The binder covers a mixed surface on a helix-turn-helix domain-containing protein from Kordiimonas sp.: an acidic stretch of helix, the loop after it, and a largely nonpolar patch on another helix. The binder is a nanobody, numbered sequentially rather than by an antibody scheme. All structures and outcomes here come from computation, and no affinity has been measured.

Target: MDNLKRTIGQRVKLLRSARHLSQEQLAEEIGRGISSISKLERGIMMPGIDTLVLLAGALNCSLDDFVRPLEDTAMKAKGRGERAHLDQEAWAVLANLDNVELKAVISTARAISDLHKSRS

Starting nanobody: QVQLQESGGGLVQPGGSLRLSCAASGSLSSFAFMGWYRQDPGKGRELVALIFGRGGLNYAGSVKGRFTISRDNAKNTVYLEMSSLKPEDTAVYYCNARPRGGGDGGPDFWGQGTQVTVSS

Here is the predicted structure of the unmutated complex.
Amino acid sequence: MDNLKRTIGQRVKLLRSARHLSQEQLAEEIGRGISSISKLERGIMMPGIDTLVLLAGALNCSLDDFVRPLEDTAMKAKGRGERAHLDQEAWAVLANLDNVELKAVISTARAISDLHKSRS
Amino acid sequence: QVQLQESGGGLVQPGGSLRLSCAASGSLSSFAFMGWYRQDPGKGRELVALIFGRGGLNYAGSVKGRFTISRDNAKNTVYLEMSSLKPEDTAVYYCNARPRGGGDGGPDFWGQGTQVTVSS
């Protein structure tokens, strides 16, 4: 029921924030008013399919990314609820990076992983 | 007043290719997004592809992998490269542009349409 509106709103906010866009900038990119983006992100308004299509294009993602329940990821990370949230945030941030930027992130993550293993 | 002029439609055999062009009378930077819709007689217009100001792309599922939208800002033109054409791609194709602005529901601009016919 309202869970779908909240899921869509949370995912839009996550993807928008990862691209460092204000609500106003996202509204401008899809030719909508800022109040529509605000209501959508707060889970107050169910966006139409046409709006979701525009958001997917503007945020460079798929419609599936808006409607897939967050619980699927949380269930996969059983016993690590905070970990599930971090995985979602990481996905959103990484999706916005070009190949050069992503390689830099991977290099950093590998260095941290190697350090952790050496402290065992 | 912005005008959009489509060209490149025509008759083509299944499996063939066409390139549609949409020339705008003004700068493409004045639009939040541009794209292509198509319409069978007596039906509503169906989204085909959009290109957004920040480079985002959106394709209808039925054309993804076969159609490519692009733009040339120097020529104020948006293109639709259509390949692997099927009889079900037969339609009038319309260019669409959404003006930039902070308000909801700003009027879109539409071209006159160009016929694409795919038949053996």
């Amino acid at each position: 029921m309202d869970n779908l509106k909240r899921t869509i709103g949370q995912r839009v906010k996550l993807l928008r924030s990862a691209r460092h866009l204000s609500q106003e900038q996202l509204a401008e990119e899809i030719g909508r008013g800022i109040s529509s983006i605000s209501k959508l992100e707060r889970g107050i308004m169910m966006p139409g399919i046409d709006t979701l299509v525009l958001l997917a294009g503007a945020l460079n993602c798929s419609l599936d990314d808006f409607v897939r329940p967050l619980e699927d990821t949380a269930m996969k990370a059983k016993g690590r609820g905070e970990r599930a949230h971090l995985d979602q945030e990481a996905w959103a941030v990484l999706a916005n990076l070009d190949n050069v930027e992503l390689k830099a992130v991977i290099s950093t993550a590998r260095a941290i992983s190697d350090l952790h293993k050496s402290r065992s | 007043q912005v005008q959009l002029q489509e060209s490149g439609g025509g008759l083509v055999q299944p499996g063939g290719s066409l390139r549609l062009s949409c020339a705008a009378s003004g700068s493409l930077s004045s639009f939040a997004f541009m794209g292509w819709y198509r319409q069978d007689p007596g039906k509503g217009r169906e989204l085909v592809a959009l290109i957004f100001g920040r480079g985002g792309l959106n394709y209808a599922g039925s054309v993804k992998g076969r159609f490519t939208i692009s733009r040339d800002n120097a020529k104020n033109t948006v293109y639709l490269e259509m390949s692997s054409l099927k009889p079900e791609d037969t339609a009038v194709y319309y260019c669409n542009a959404r003006p930039r602005g902070g308000g909801d529901g700003g009027p879109d601009f539409w071209g006159q349409g160009t016929q694409v016919t795919v038949s053996s």

Initially, binder Phe33 in CDR1 and Phe52 in CDR2 meet around target Leu54, while binder Gly53 and Arg54 hold target Glu29. Each design applies one or two swaps to the incumbent, the best binder so far.

## Design 1: position 33

Swapping Phe33 to Tyr gives a predicted gain in binding over the starting nanobody. The ring still rests on target Ile30 and Leu54, and binder Arg98 loses its hydrogen bond to the target's Ile30 backbone, so the contacts do not explain the gain. This design becomes the incumbent.

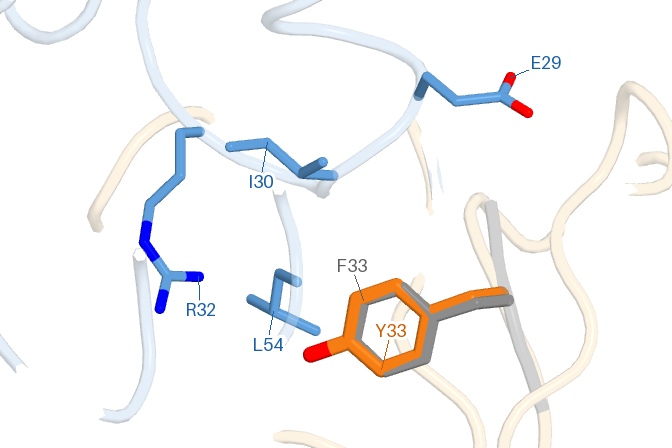
Phe33 to Tyr near target Ile30 and Leu54, with the old side chain gray, the new orange and target residues blue. Dashes in these pictures mark polar contacts in a single prediction; only those that persist from model to model count as bonds in the text.

## Design 2: position 56

For Gly56 to Asn in CDR2, predicted binding is about unchanged. Asparagine hydrogen-bonds to the backbone of target Gly57 and Ala58, but binder Gly53 loses its bond to target Glu29, perhaps cancelling the benefit. The incumbent stays.

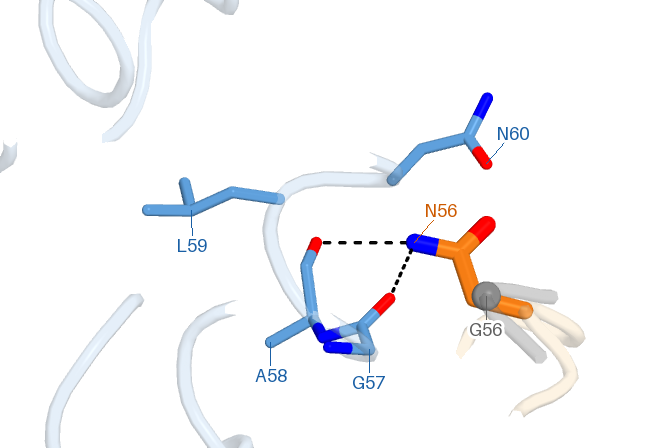
Gly56 to Asn beside target Gly57 and Ala58.

## Design 3: positions 32 and 53

Together, Ala32 to Asn and Gly53 to Tyr sharply reduce predicted binding. No reliable pose emerges. In the incumbent both small residues lie near target Glu29, where larger ones may not fit.

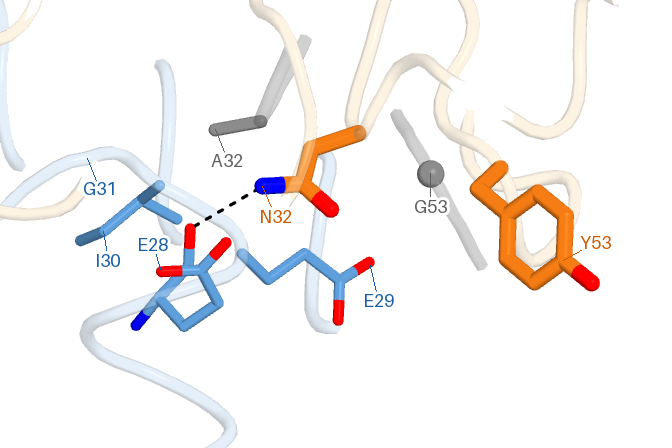
Ala32 to Asn and Gly53 to Tyr near target Glu28 through Gly31.

## Design 4: positions 52 and 53

If the binder acquires Phe52 to Ile and Gly53 to Ala, the complex is expected to be far less stable. Its geometry becomes uncertain. Phe52 had spanned target Glu29, Leu54, Gly57 and Ala58; losing that ring or crowding its glycine neighbor could be responsible.

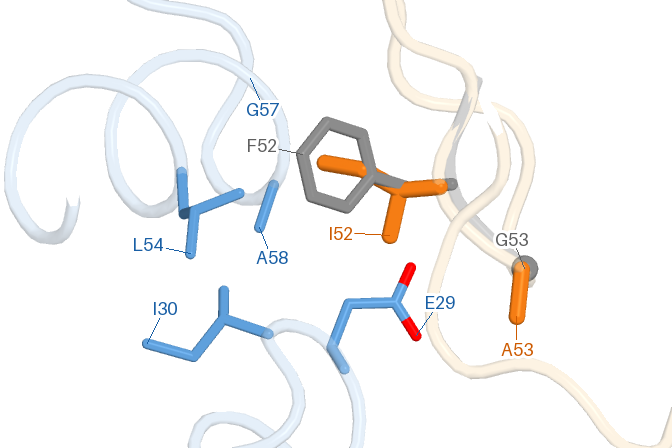
Phe52 to Ile and Gly53 to Ala, overlaid on the earlier pose, near target Glu29 and Leu54.

## Design 5: positions 33 and 52

Combining Tyr33 to His with Phe52 to Trp brings a large predicted loss. The binder cannot be placed with confidence. Both original rings touch target Leu54, and staying aromatic is apparently not enough: size and polarity may also matter.

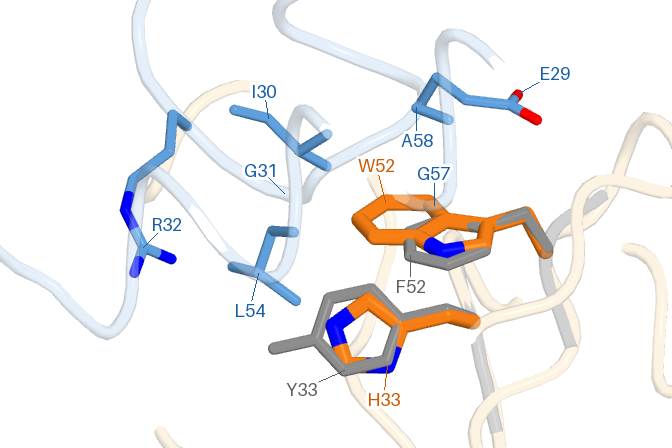
Tyr33 to His and Phe52 to Trp, overlaid on the earlier pose, near target Ile30 and Leu54.

## Design 6: positions 56 and 58

For Gly56 to Asn with Asn58 to Leu, the prediction is improved binding. Asn56 hydrogen-bonds to the backbone of target Ala58. Position 58 in CDR2 trades a hydrogen bond to the target's Val53 backbone for nonpolar contact with Val53 and Gly57. Since Asn56 alone makes little difference, leucine probably supplies the gain, at least alongside Asn56. Both swaps enter the incumbent.

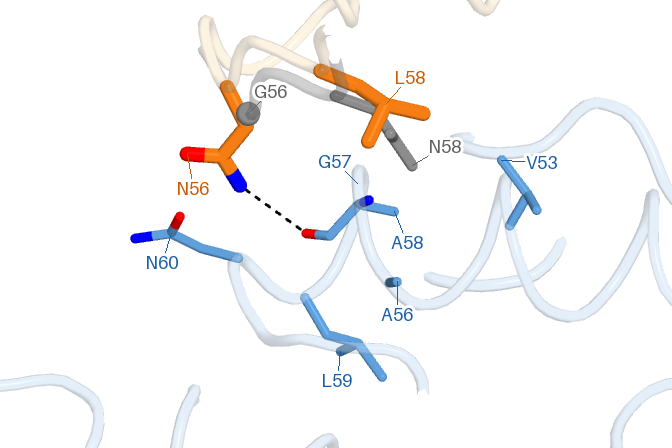
Gly56 to Asn and Asn58 to Leu beside target Val53, Gly57 and Ala58.

## Design 7: positions 32 and 56

In this binder, Ala32 to Asn with Asn56 to Gln greatly lowers predicted binding. Asn32 gains a hydrogen bond to the backbone of target Glu28, while the longer Gln56 loses the bond to target Ala58 and only grazes the surface. Either swap could be costly.

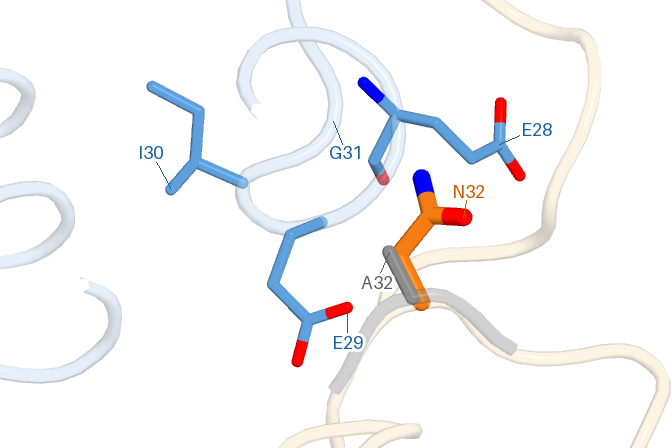
Ala32 to Asn near target Glu28 and Gly31.

## Design 8: positions 32 and 52

With Ala32 to Asn and Phe52 to Leu, the modelled complex is much less stable. Asn32 hydrogen-bonds to target Glu28, and binder Arg54 exchanges a backbone hydrogen bond for a salt bridge with target Glu29, but Leu52 falls short of target Leu54. New polar contacts may be poor compensation for lost packing, though neither swap is tested alone.

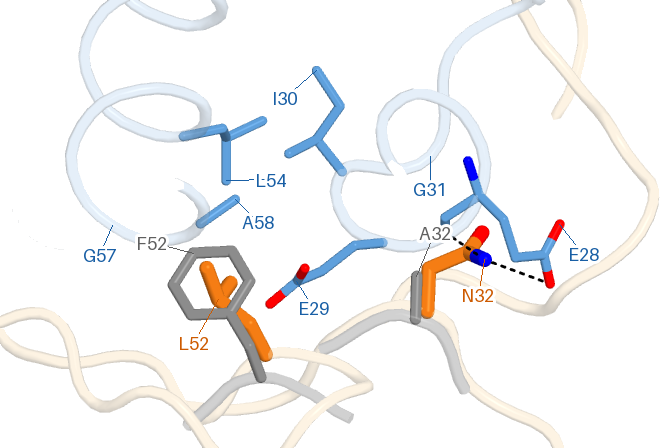
Ala32 to Asn and Phe52 to Leu near target Glu28, Glu29 and Leu54.

## Design 9: positions 98 and 100

Changing Arg98 to Leu and Arg100 to Lys in CDR3 yields a steep predicted loss. No trustworthy pose results. Arg98 sits near the like charge of target Arg32, but by now also hydrogen-bonds to the target's Gly31 backbone, which a leucine side chain cannot do.

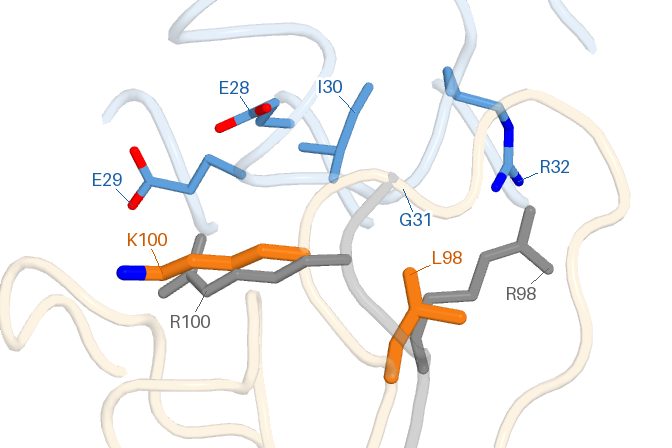
Arg98 to Leu and Arg100 to Lys near target Glu28, Gly31 and Arg32.

## Design 10: positions 32 and 56

For Ala32 to Gly with Asn56 to Phe, computed binding is much weaker. The placement is uncertain. Phenylalanine cannot reproduce the hydrogen bond to target Ala58, and glycine may loosen CDR1.

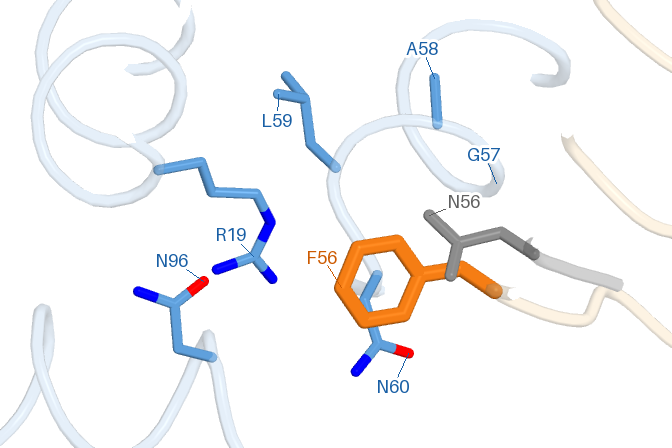
Asn56 to Phe near target Gly57, Ala58 and Asn60.

## Design 11: position 52

On its own, Phe52 to Pro severely reduces predicted binding. No dependable pose is found. Proline removes the broad ring lying between target Glu29 and Leu54 and also constrains the backbone, so both packing and loop shape may suffer.

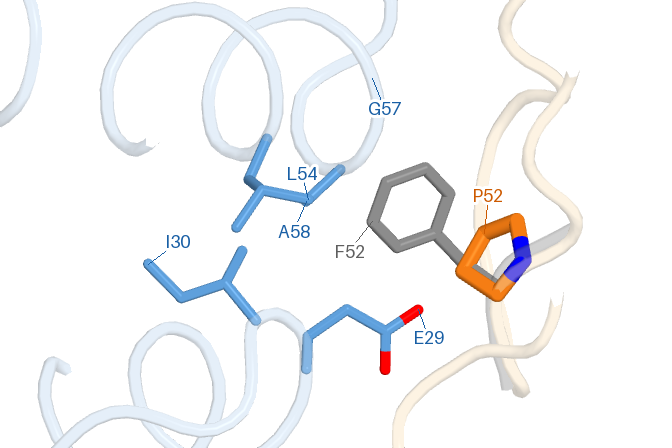
Phe52 to Pro, overlaid on the earlier pose, near target Glu29, Leu54 and Ala58.

## Design 12: positions 100 and 105

Given Arg100 to Lys and Gly105 to Asp, the complex is predicted to be more stable. Where arginine only brushed target Glu28 and Glu29, lysine lies against Glu28 and forms a salt bridge. Position 105 makes no lasting target contact before or after. The bridge is a plausible cause, but Asp105 could act through the shape of CDR3. Both swaps join the incumbent.

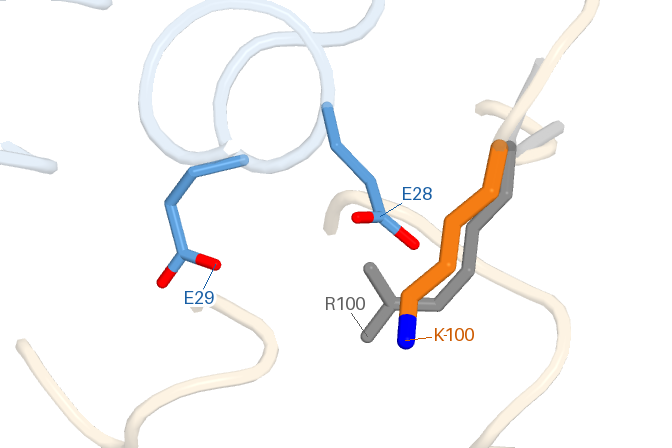
Arg100 to Lys beside target Glu28 and Glu29.

## Design 13: positions 33 and 103

Pairing Tyr33 to Asp with Gly103 to Pro produces a large predicted loss. The binder has no convincing placement. Aspartate would bring charge to nonpolar target Ile30 and Leu54, while proline may distort CDR3 where it skims the target's Gly31 to Gly33 loop.

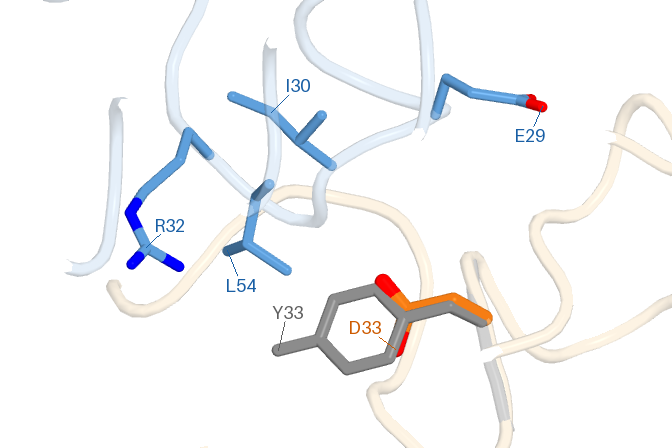
Tyr33 to Asp, overlaid on the earlier pose, near target Ile30 and Leu54.

## Design 14: positions 32 and 104

For Ala32 to Lys with Asp104 to Lys, predicted binding falls far below the incumbent's. The pose is unresolved. Asp104 had hydrogen-bonded to target Ser36 and the Gly33 backbone, a role lysine is ill suited to inherit. Lys32 may also crowd the interface.

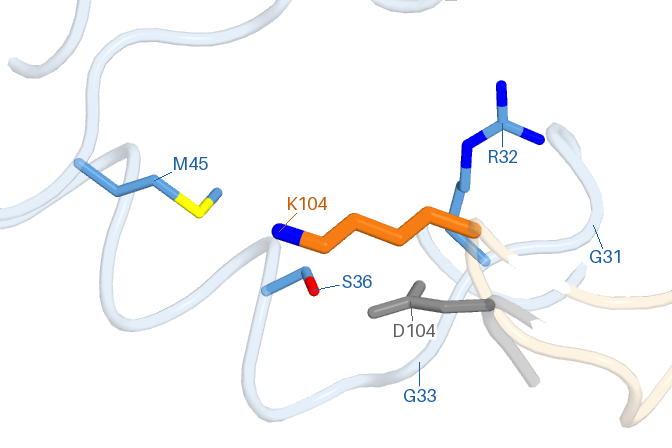
Asp104 to Lys, overlaid on the earlier pose, near target Gly33 and Ser36.

## Design 15: positions 50 and 58

Here Leu50 to Ile and Leu58 to Gly strongly reduce predicted binding. Position 50 grazes target Leu54 either way, whereas Gly58 gives up the packing on target Val53 and Gly57. Binder Gly53 also loses its bond to target Glu29. This fits a nonpolar role for position 58 without isolating it.

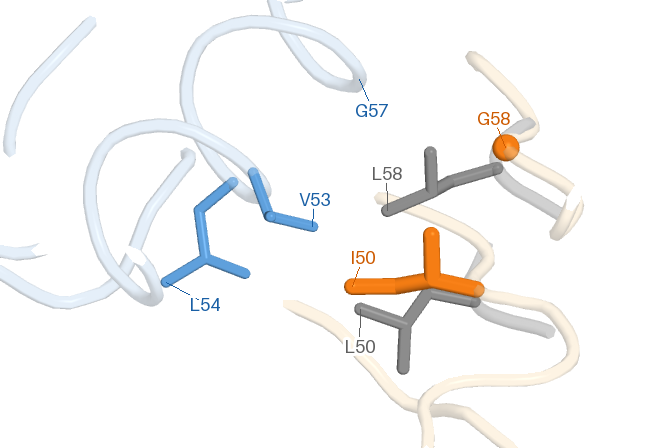
Leu50 to Ile and Leu58 to Gly near target Val53, Leu54 and Gly57.

## Design 16: positions 33 and 103

Should the binder take Tyr33 to Lys and Gly103 to Pro, the complex is expected to be far less stable. No credible pose appears. Either charge seems a poor match for target Ile30 and Leu54, but the proline shared with Design 13 could explain both losses.

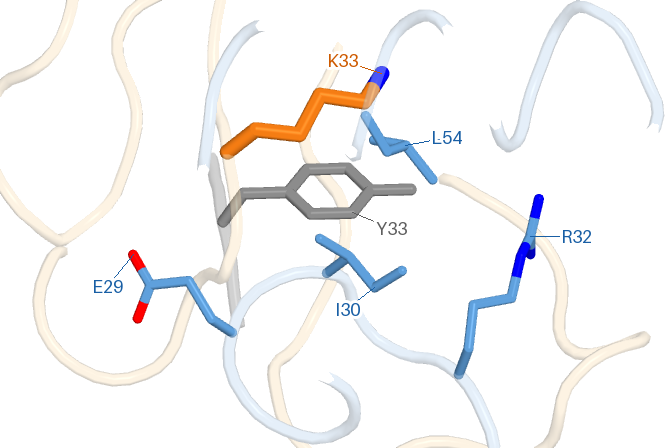
Tyr33 to Lys near target Ile30 and Leu54.

## Design 17: positions 33 and 54

Making Tyr33 to Asn and Arg54 to Lys leads to a major predicted loss. Asn33 only skims target Ile30 and Leu54. Lys54 keeps the backbone hydrogen bond with target Glu29 but loses contact with target Leu21, and binder Arg98 loses its bond to target Gly31. New contacts elsewhere, including binder Ala32 against target Ile30, apparently do not compensate.

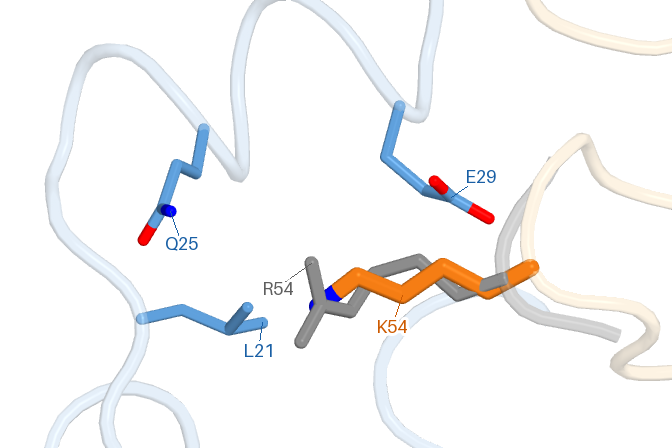
Arg54 to Lys near target Leu21, Gln25 and Glu29.

## What this target favors

The best overall is Design 12, carrying Tyr33, Asn56, Leu58, Lys100 and Asp105. Its modelled interface is confident, and it is predicted to bind far better than the starting nanobody.

Final nanobody: QVQLQESGGGLVQPGGSLRLSCAASGSLSSFAYMGWYRQDPGKGRELVALIFGRGNLLYAGSVKGRFTISRDNAKNTVYLEMSSLKPEDTAVYYCNARPKGGGDDGPDFWGQGTQVTVSS

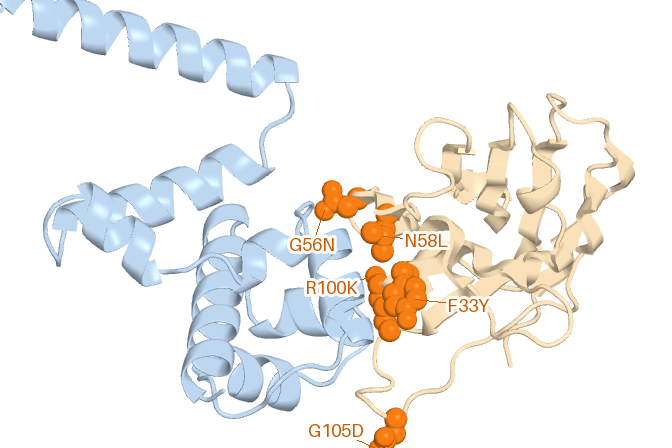
The final complex, with the target pale blue, the binder pale orange and side chains that differ from the start as orange spheres.

The predictions favor a nonpolar core: binder Tyr33 on target Ile30 and Leu54, Phe52 reaching from target Glu29 to Leu54 and Ala58, and Leu58 on target Val53 and Gly57.

Around this core they favor well-placed polar contacts. Binder Gly53 and Arg54 hold target Glu29 through backbone hydrogen bonds, and Lys100 pairs with target Glu28. Binder Asn56 and Arg98 donate hydrogen bonds to the backbone at target Ala58 and Gly31 respectively, while Asp104 engages target Gly33 and Ser36.

They discourage replacing the two rings with small or charged side chains, stripping the side chain from binder position 58, enlarging binder Ala32 or Gly53, and putting proline in the contacting loops. Most of these cautions come from paired swaps, so they are less certain for any single position.